Engineer: Which surface does this minibinder cover on its target, a carboxypeptidase regulatory-like domain-containing protein from Flavobacteriales?
The target sequence is MPMRFSCFLGLLLLALTSCYKSKPTSLRVEVKTISGSAVSGASVKVKGVPPDNTGNNLLLIDYEEATNGDGIAFFNLDGVYQPGQSGVAIVEVKALKTGLAAEEIVELKEEIDNRVELVLQ
The starting binder is GLKFKKMRVKKLKDGSVIAPGLPLDKSIVGRLFKVLVDGKFYIATLKNISTSAKMLFSYIDDNNIVQKEIKDLKENPEVYYQQ

Analyst: It covers strands bearing the target's acidic Glu92, Glu103 and Glu104 and hydrophobic Ile90 and Ile105, plus the loop from Val49 to Asn53. All structures and outcomes here come from computation, not from measurement. Each variant is compared with the template, the best design so far.

Engineer: What does N48Q/I70A do to the starting binder?

Analyst: The binder's Asn48, on strand 5, hydrogen bonds to Glu92 and Glu103, while its Ile70, on strand 7, rests against Ile90, Ile105 and Glu107. Predicted affinity decreases sharply, with no reliable binding mode. The longer glutamine may misplace the amide between the glutamates, though the swaps cannot be judged separately.

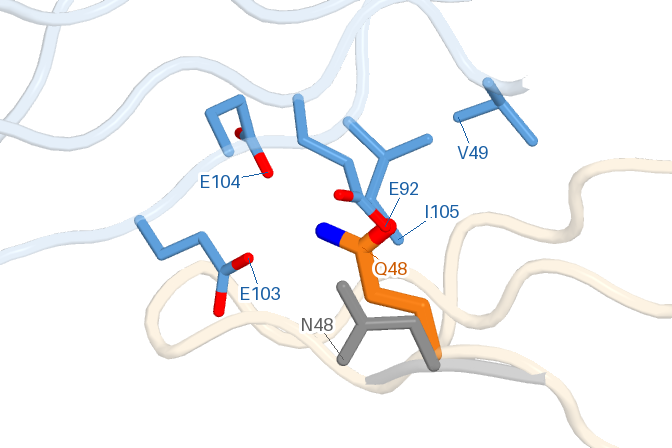
N48Q is overlaid on the earlier pose near Glu92 and Glu103, with the old side chain gray, the new one orange and target residues blue. Here and below, any dashes link polar atoms that lie close in one sampled model; the discussion ignores those that don't recur across predictions.

Engineer: And V66D?

Analyst: The binder's Val66, on strand 7, lies against the target's Asp52. The swap is predicted to be beneficial and enters the template. Asp66 still touches Asp52, and now also contacts and hydrogen bonds to Asn53. That bond may outweigh the cost of bringing like charges together.

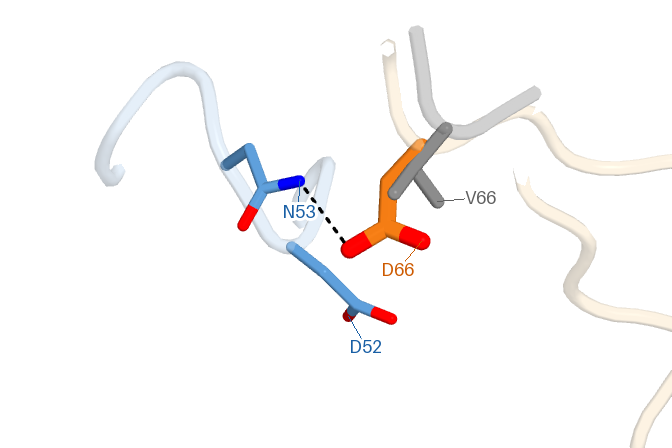
V66D is shown with the target's Asp52 and Asn53.

Engineer: What happens with L56I/D66H?

Analyst: Leu56, on the binder's strand 6, sits on the hydrophobic patch of Val49, Ile90 and Ile105, and Asp66 has its bond to Asn53. The calculation strongly disfavors the pair and cannot place the binder with confidence. Isoleucine branches nearer the backbone and may fit the patch poorly, or histidine may lose the bond.

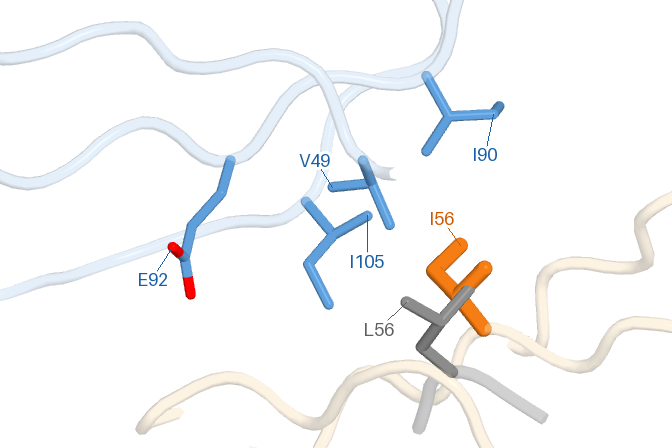
L56I is shown with the target's Val49, Ile90, Glu92 and Ile105.

Engineer: How about K54L by itself?

Analyst: The binder's Lys54, also on strand 6, lies along Glu104 and forms a salt bridge with it. By the model, this variant is far less likely to bind, and its placement is uncertain. Leucine offers no charge or hydrogen bond donor, which this acidic surface probably needs.

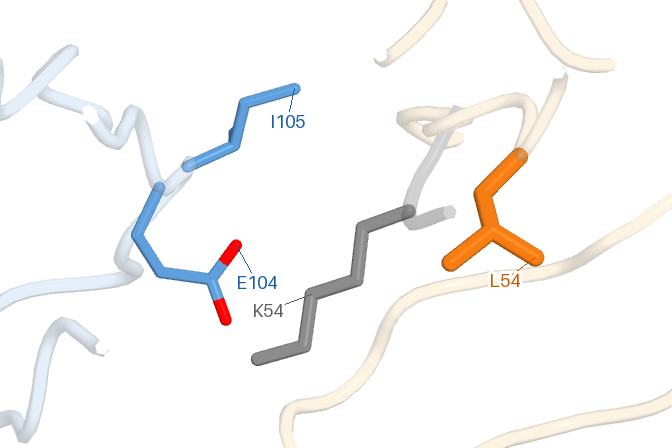
K54L is overlaid on the earlier pose beside the target's Glu104 and Ile105.

Engineer: What about N64D/K68A?

Analyst: Both are on the binder's strand 7. Asn64 only grazes Asn53, while Lys68 leans on Val49 and Ile90. The pair is predicted to be deleterious, so the template stays. Asp64 makes no lasting contact and Ala68 scarcely reaches Ile90, although the binder's Ile70 gains contact with Val106. Lost hydrophobic packing is a plausible cause, but the added negative charge could contribute.

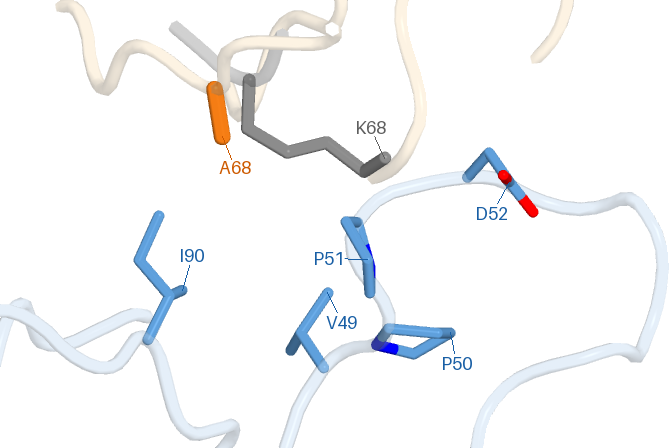
K68A is shown with the target's Val49, Pro51, Asp52 and Ile90.

Engineer: And K68L/I70A?

Analyst: The binder's Lys68 touches Val49 and Ile90, and its Ile70 now touches Ile90 and Ile105. Predicted affinity increases, and both swaps are carried forward. Leu68 keeps the lysine's partners and adds Pro51, Ala70 touches Glu107, and the binder's Lys54 gains packing on Ile105 and a hydrogen bond to its backbone. Leucine plausibly suits this nonpolar patch, though neither swap is isolated. Since Ala70 is tolerated here, suspicion for the earlier N48Q/I70A result shifts toward Gln48.

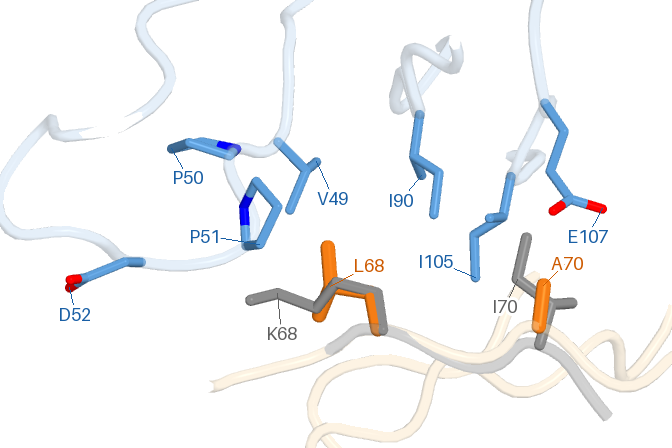
K68L and I70A are shown with the target's Val49, Pro51, Ile90, Ile105 and Glu107.

Engineer: What does T51I/S52L/L68F change?

Analyst: Thr51, in a binder loop, hydrogen bonds with the backbone of Glu103, including main chain to main chain, and touches Ala102 and Gln121. Neighboring Ser52 bonds to Glu104, and Leu68 covers Val49, Pro51 and Ile90. The combination is predicted to be highly deleterious, leaving no trustworthy complex. Removing the loop's hydroxyls may cost hydrogen bonds, and phenylalanine may crowd the patch.

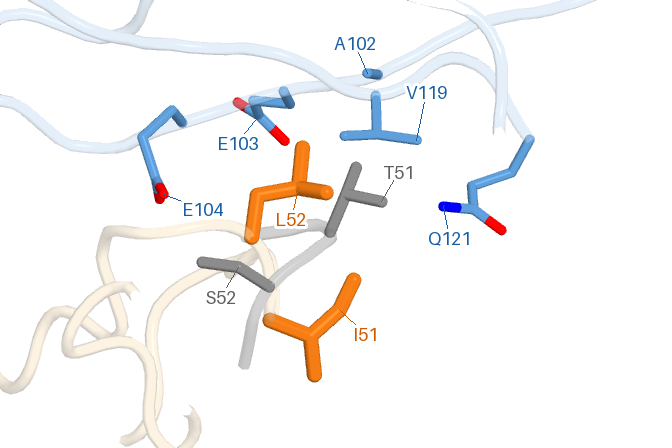
T51I and S52L are overlaid on the earlier pose near the target's Ala102, Glu103, Glu104 and Gln121.

Engineer: How does S50Y/T51Y fare?

Analyst: Ser50, on the binder's strand 5, hydrogen bonds to Glu104 and nestles against it and Ile105, while Thr51 holds the Glu103 backbone. Predicted affinity falls steeply, and the model finds no convincing arrangement. Aromatic rings are probably too bulky where the backbones approach so closely.

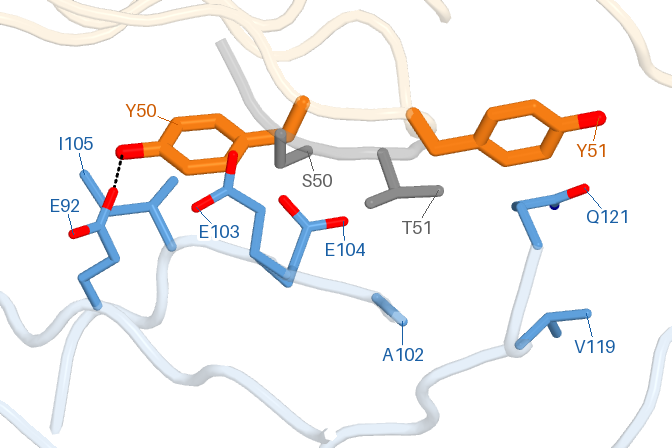
S50Y and T51Y are shown with the target's Ala102, Glu103, Glu104, Ile105 and Gln121.

Engineer: And T51S alone?

Analyst: Besides bonding to Glu103, the binder's Thr51 presses against Ala102 and Gln121. The calculation disfavors the swap, so threonine stays. Ser51 keeps the hydrogen bonds but loses that packing. Serine lacks only a methyl group, which suggests that this small piece of nonpolar surface matters.

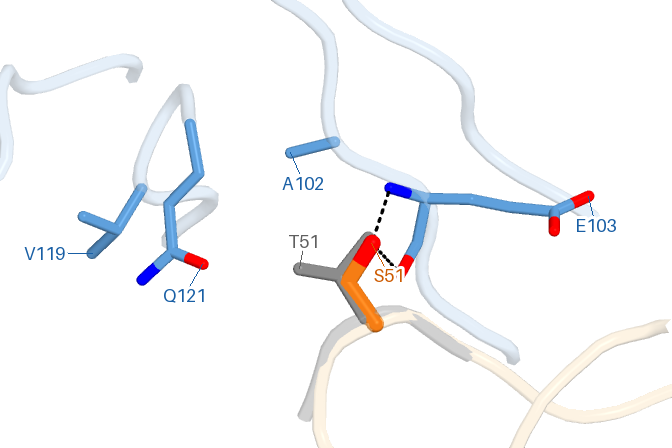
T51S is shown with the target's Ala102, Glu103, Val119 and Gln121.

Engineer: What comes of N48T/M55Y?

Analyst: The binder's Asn48 links Glu92 and Glu103, and its Met55, on strand 6, just brushes Ile105. The model makes binding much less likely and settles on no dependable pose. Threonine may be too short to reach both glutamates. Together with the glutamine variant, this hints at a need for asparagine's particular reach, but each came with another swap.

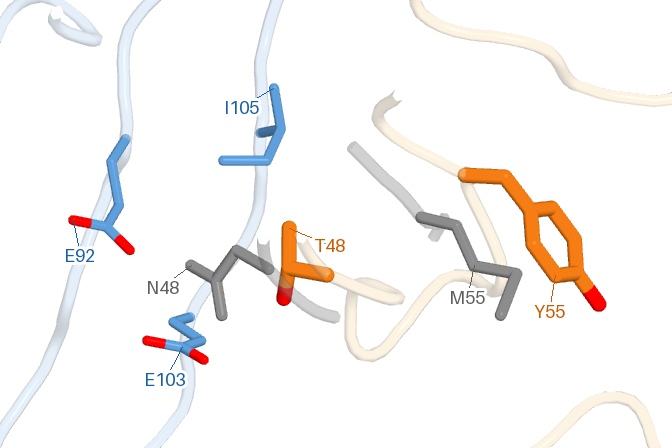
N48T and M55Y are shown with the target's Glu92, Glu103 and Ile105.

Engineer: What about Q67R?

Analyst: Gln67, on the binder's strand 7, has no persistent contact with the target. The swap is predicted to be neutral, and the template is unchanged. Arg67 finds no steady partner either, which probably explains the lack of effect.

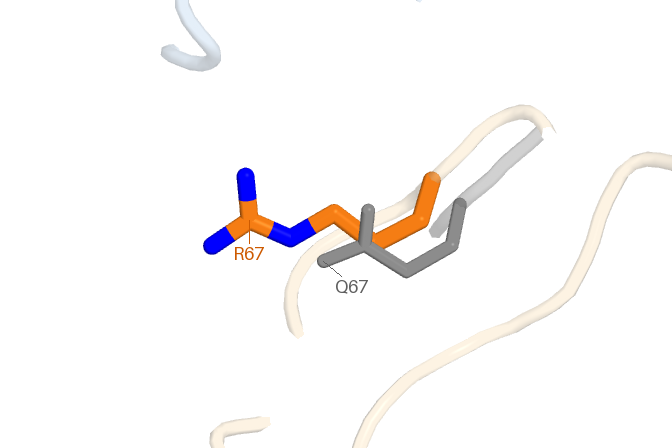
Q67R is shown with no target residue near enough to be drawn.

Engineer: And T51Y/L68Q?

Analyst: The binder's Thr51 sits against Ala102, Glu103 and Gln121, and its Leu68 against Val49, Pro51 and Ile90. This variant is heavily disfavored by the calculation, with no well-defined docking. Tyrosine may again crowd the backbone pairing, while glutamine would put a polar amide on nonpolar residues. Either could be responsible.

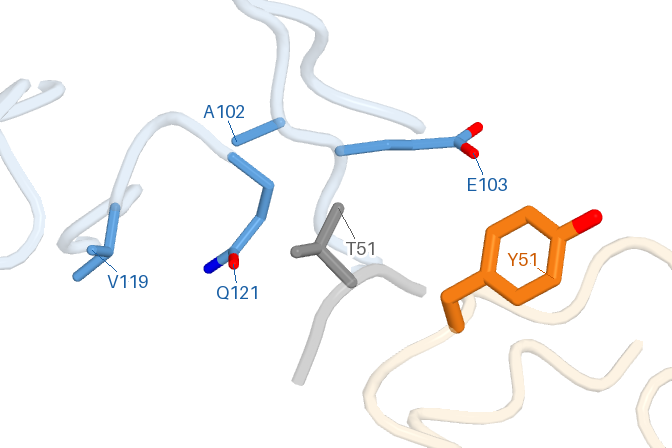
T51Y is overlaid on the earlier pose near the target's Ala102, Glu103 and Gln121.

Engineer: What does K26N/I49V/A70Y do?

Analyst: Lys26, in a binder loop, forms a salt bridge with Glu103. The binder's Ile49, on strand 5, lightly touches Glu103 and Ile105, and its Ala70 meets Glu107. A large drop in affinity is predicted, and the complex is unresolved. Asparagine cannot keep the salt bridge and tyrosine may not fit, but the blame cannot be divided.

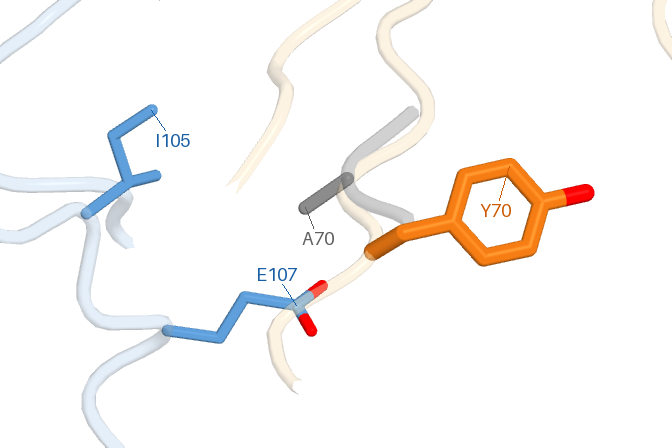
A70Y is overlaid on the earlier pose beside the target's Ile105 and Glu107.

Engineer: How about K47R/Q67R/Q82E?

Analyst: Lys47, on the binder's strand 5, rests on Val49. Neither Gln67 nor Gln82, on strand 8, has a steady target contact. By the model, this variant is more likely to bind, and it becomes the template. Arg47 hydrogen bonds to the backbone of Pro50 and Pro51, and both touches and bonds to Asn53. Arg67 skims Pro51, Glu82 stays out of contact, and the binder's Asp66 gains packing on Pro51.

Arginine's broad guanidinium group can donate hydrogen bonds in several directions, which suits a loop with exposed carbonyls. With Q67R neutral alone, K47R is the likeliest contributor, although no variant isolates it.

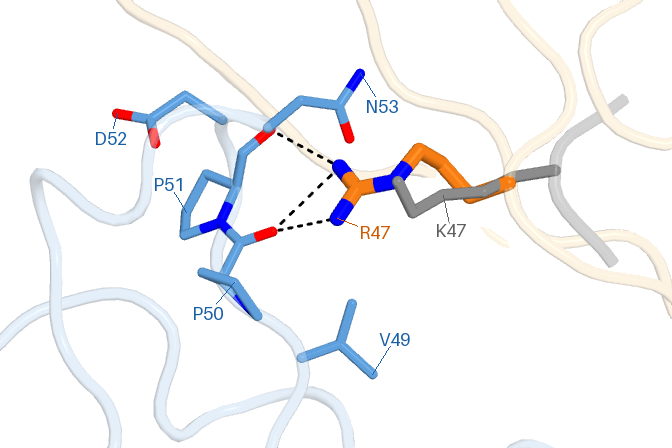
K47R is shown with the target's Val49, Pro50, Pro51, Asp52 and Asn53.

Engineer: What happens with I49L/D66A/L68V?

Analyst: The binder's Ile49 is in marginal contact with Glu103 and Ile105. Its Asp66 now lies against Pro51 and the like-charged Asp52, without the earlier bond to Asn53, and Leu68 covers Val49, Pro51 and Ile90. The set is predicted to be severely deleterious, with no credible pose. Shortening side chains on strand 7 may leave the target's loop poorly covered, though Leu49 could also play a part.

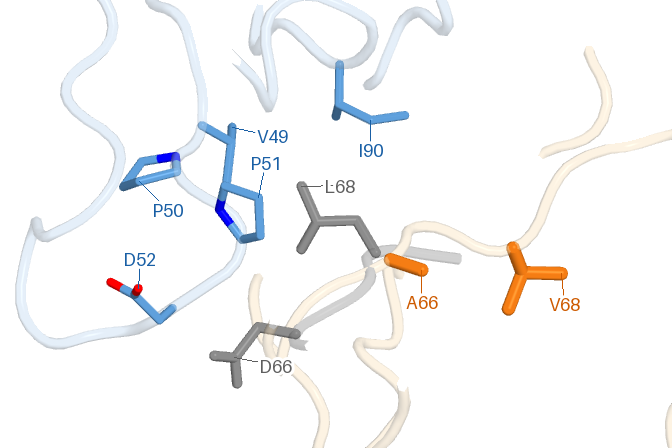
L68V and D66A are overlaid on the earlier pose near the target's Val49, Pro51, Asp52 and Ile90.

Engineer: And K26R/K54E?

Analyst: The binder's Lys26 pairs with Glu103, while Lys54 lies across Glu104 and Ile105 and bonds to the Ile105 backbone. Predicted affinity decreases greatly, and the binder's position becomes uncertain. Glu54 would face Glu104 with a like charge and could not donate that bond. This fits the K54L result, although Arg26 may contribute despite keeping its charge.

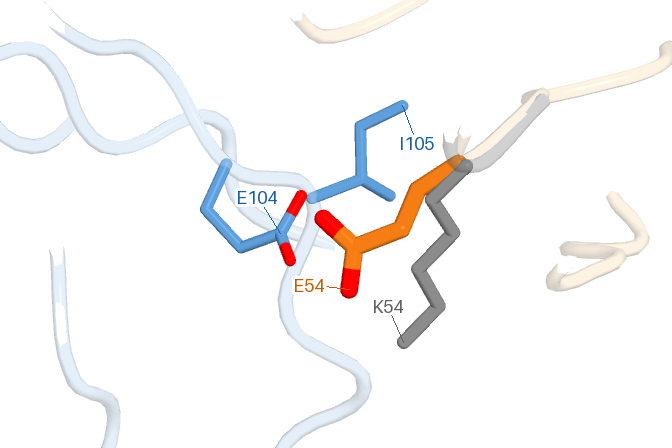
K54E is overlaid on the earlier pose beside the target's Glu104 and Ile105.

Engineer: Which design comes out best overall?

Analyst: It carries K47R/V66D/Q67R/K68L/I70A/Q82E, has a confidently modelled interface, and is predicted to bind far better than the start.
Its sequence is GLKFKKMRVKKLKDGSVIAPGLPLDKSIVGRLFKVLVDGKFYIATLRNISTSAKMLFSYIDDNNIDRLEAKDLKENPEVYYEQ

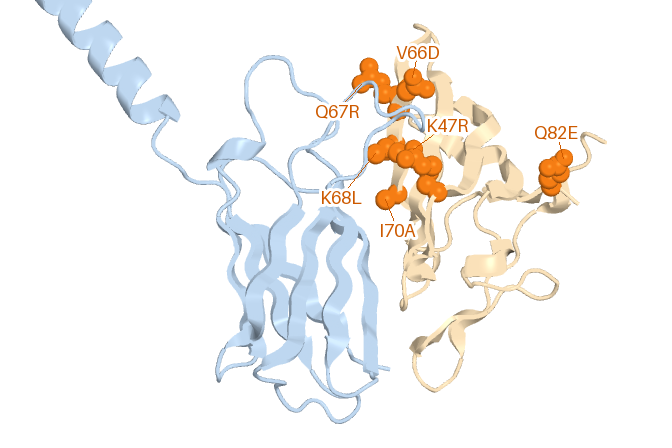
The whole final complex shows the target in pale blue, the binder in pale orange and the side chains that differ from the start as orange spheres.

Engineer: So what does this target want from a binder?

Analyst: Along the target's acidic strands, the predictions favor positive charges and compact hydrogen bonders. The binder's Lys26 pairs with Glu103, Asn48 spans Glu92 and Glu103, Ser50 and Ser52 bond to Glu104, and Lys54 reaches over Glu104 to the Ile105 backbone. Thr51 pairs with the Glu103 backbone while adding packing that serine lacks.

The target's patch around Val49 and Ile90 appears to suit leucines at binder positions 56 and 68, with alanine tolerated at 70. Beside the Pro50 to Asn53 loop, the favored design has Arg47 as a hydrogen bond donor and Asp66, despite the nearby like charge.

The clearest things to avoid, by the calculation, are trading Lys54 for leucine and trimming Thr51 to serine. Bulky residues at 50 to 52, a negative charge at 54, replacements for Asn48 and short or polar residues at 68 also look unfavorable, but that evidence comes only from combined swaps.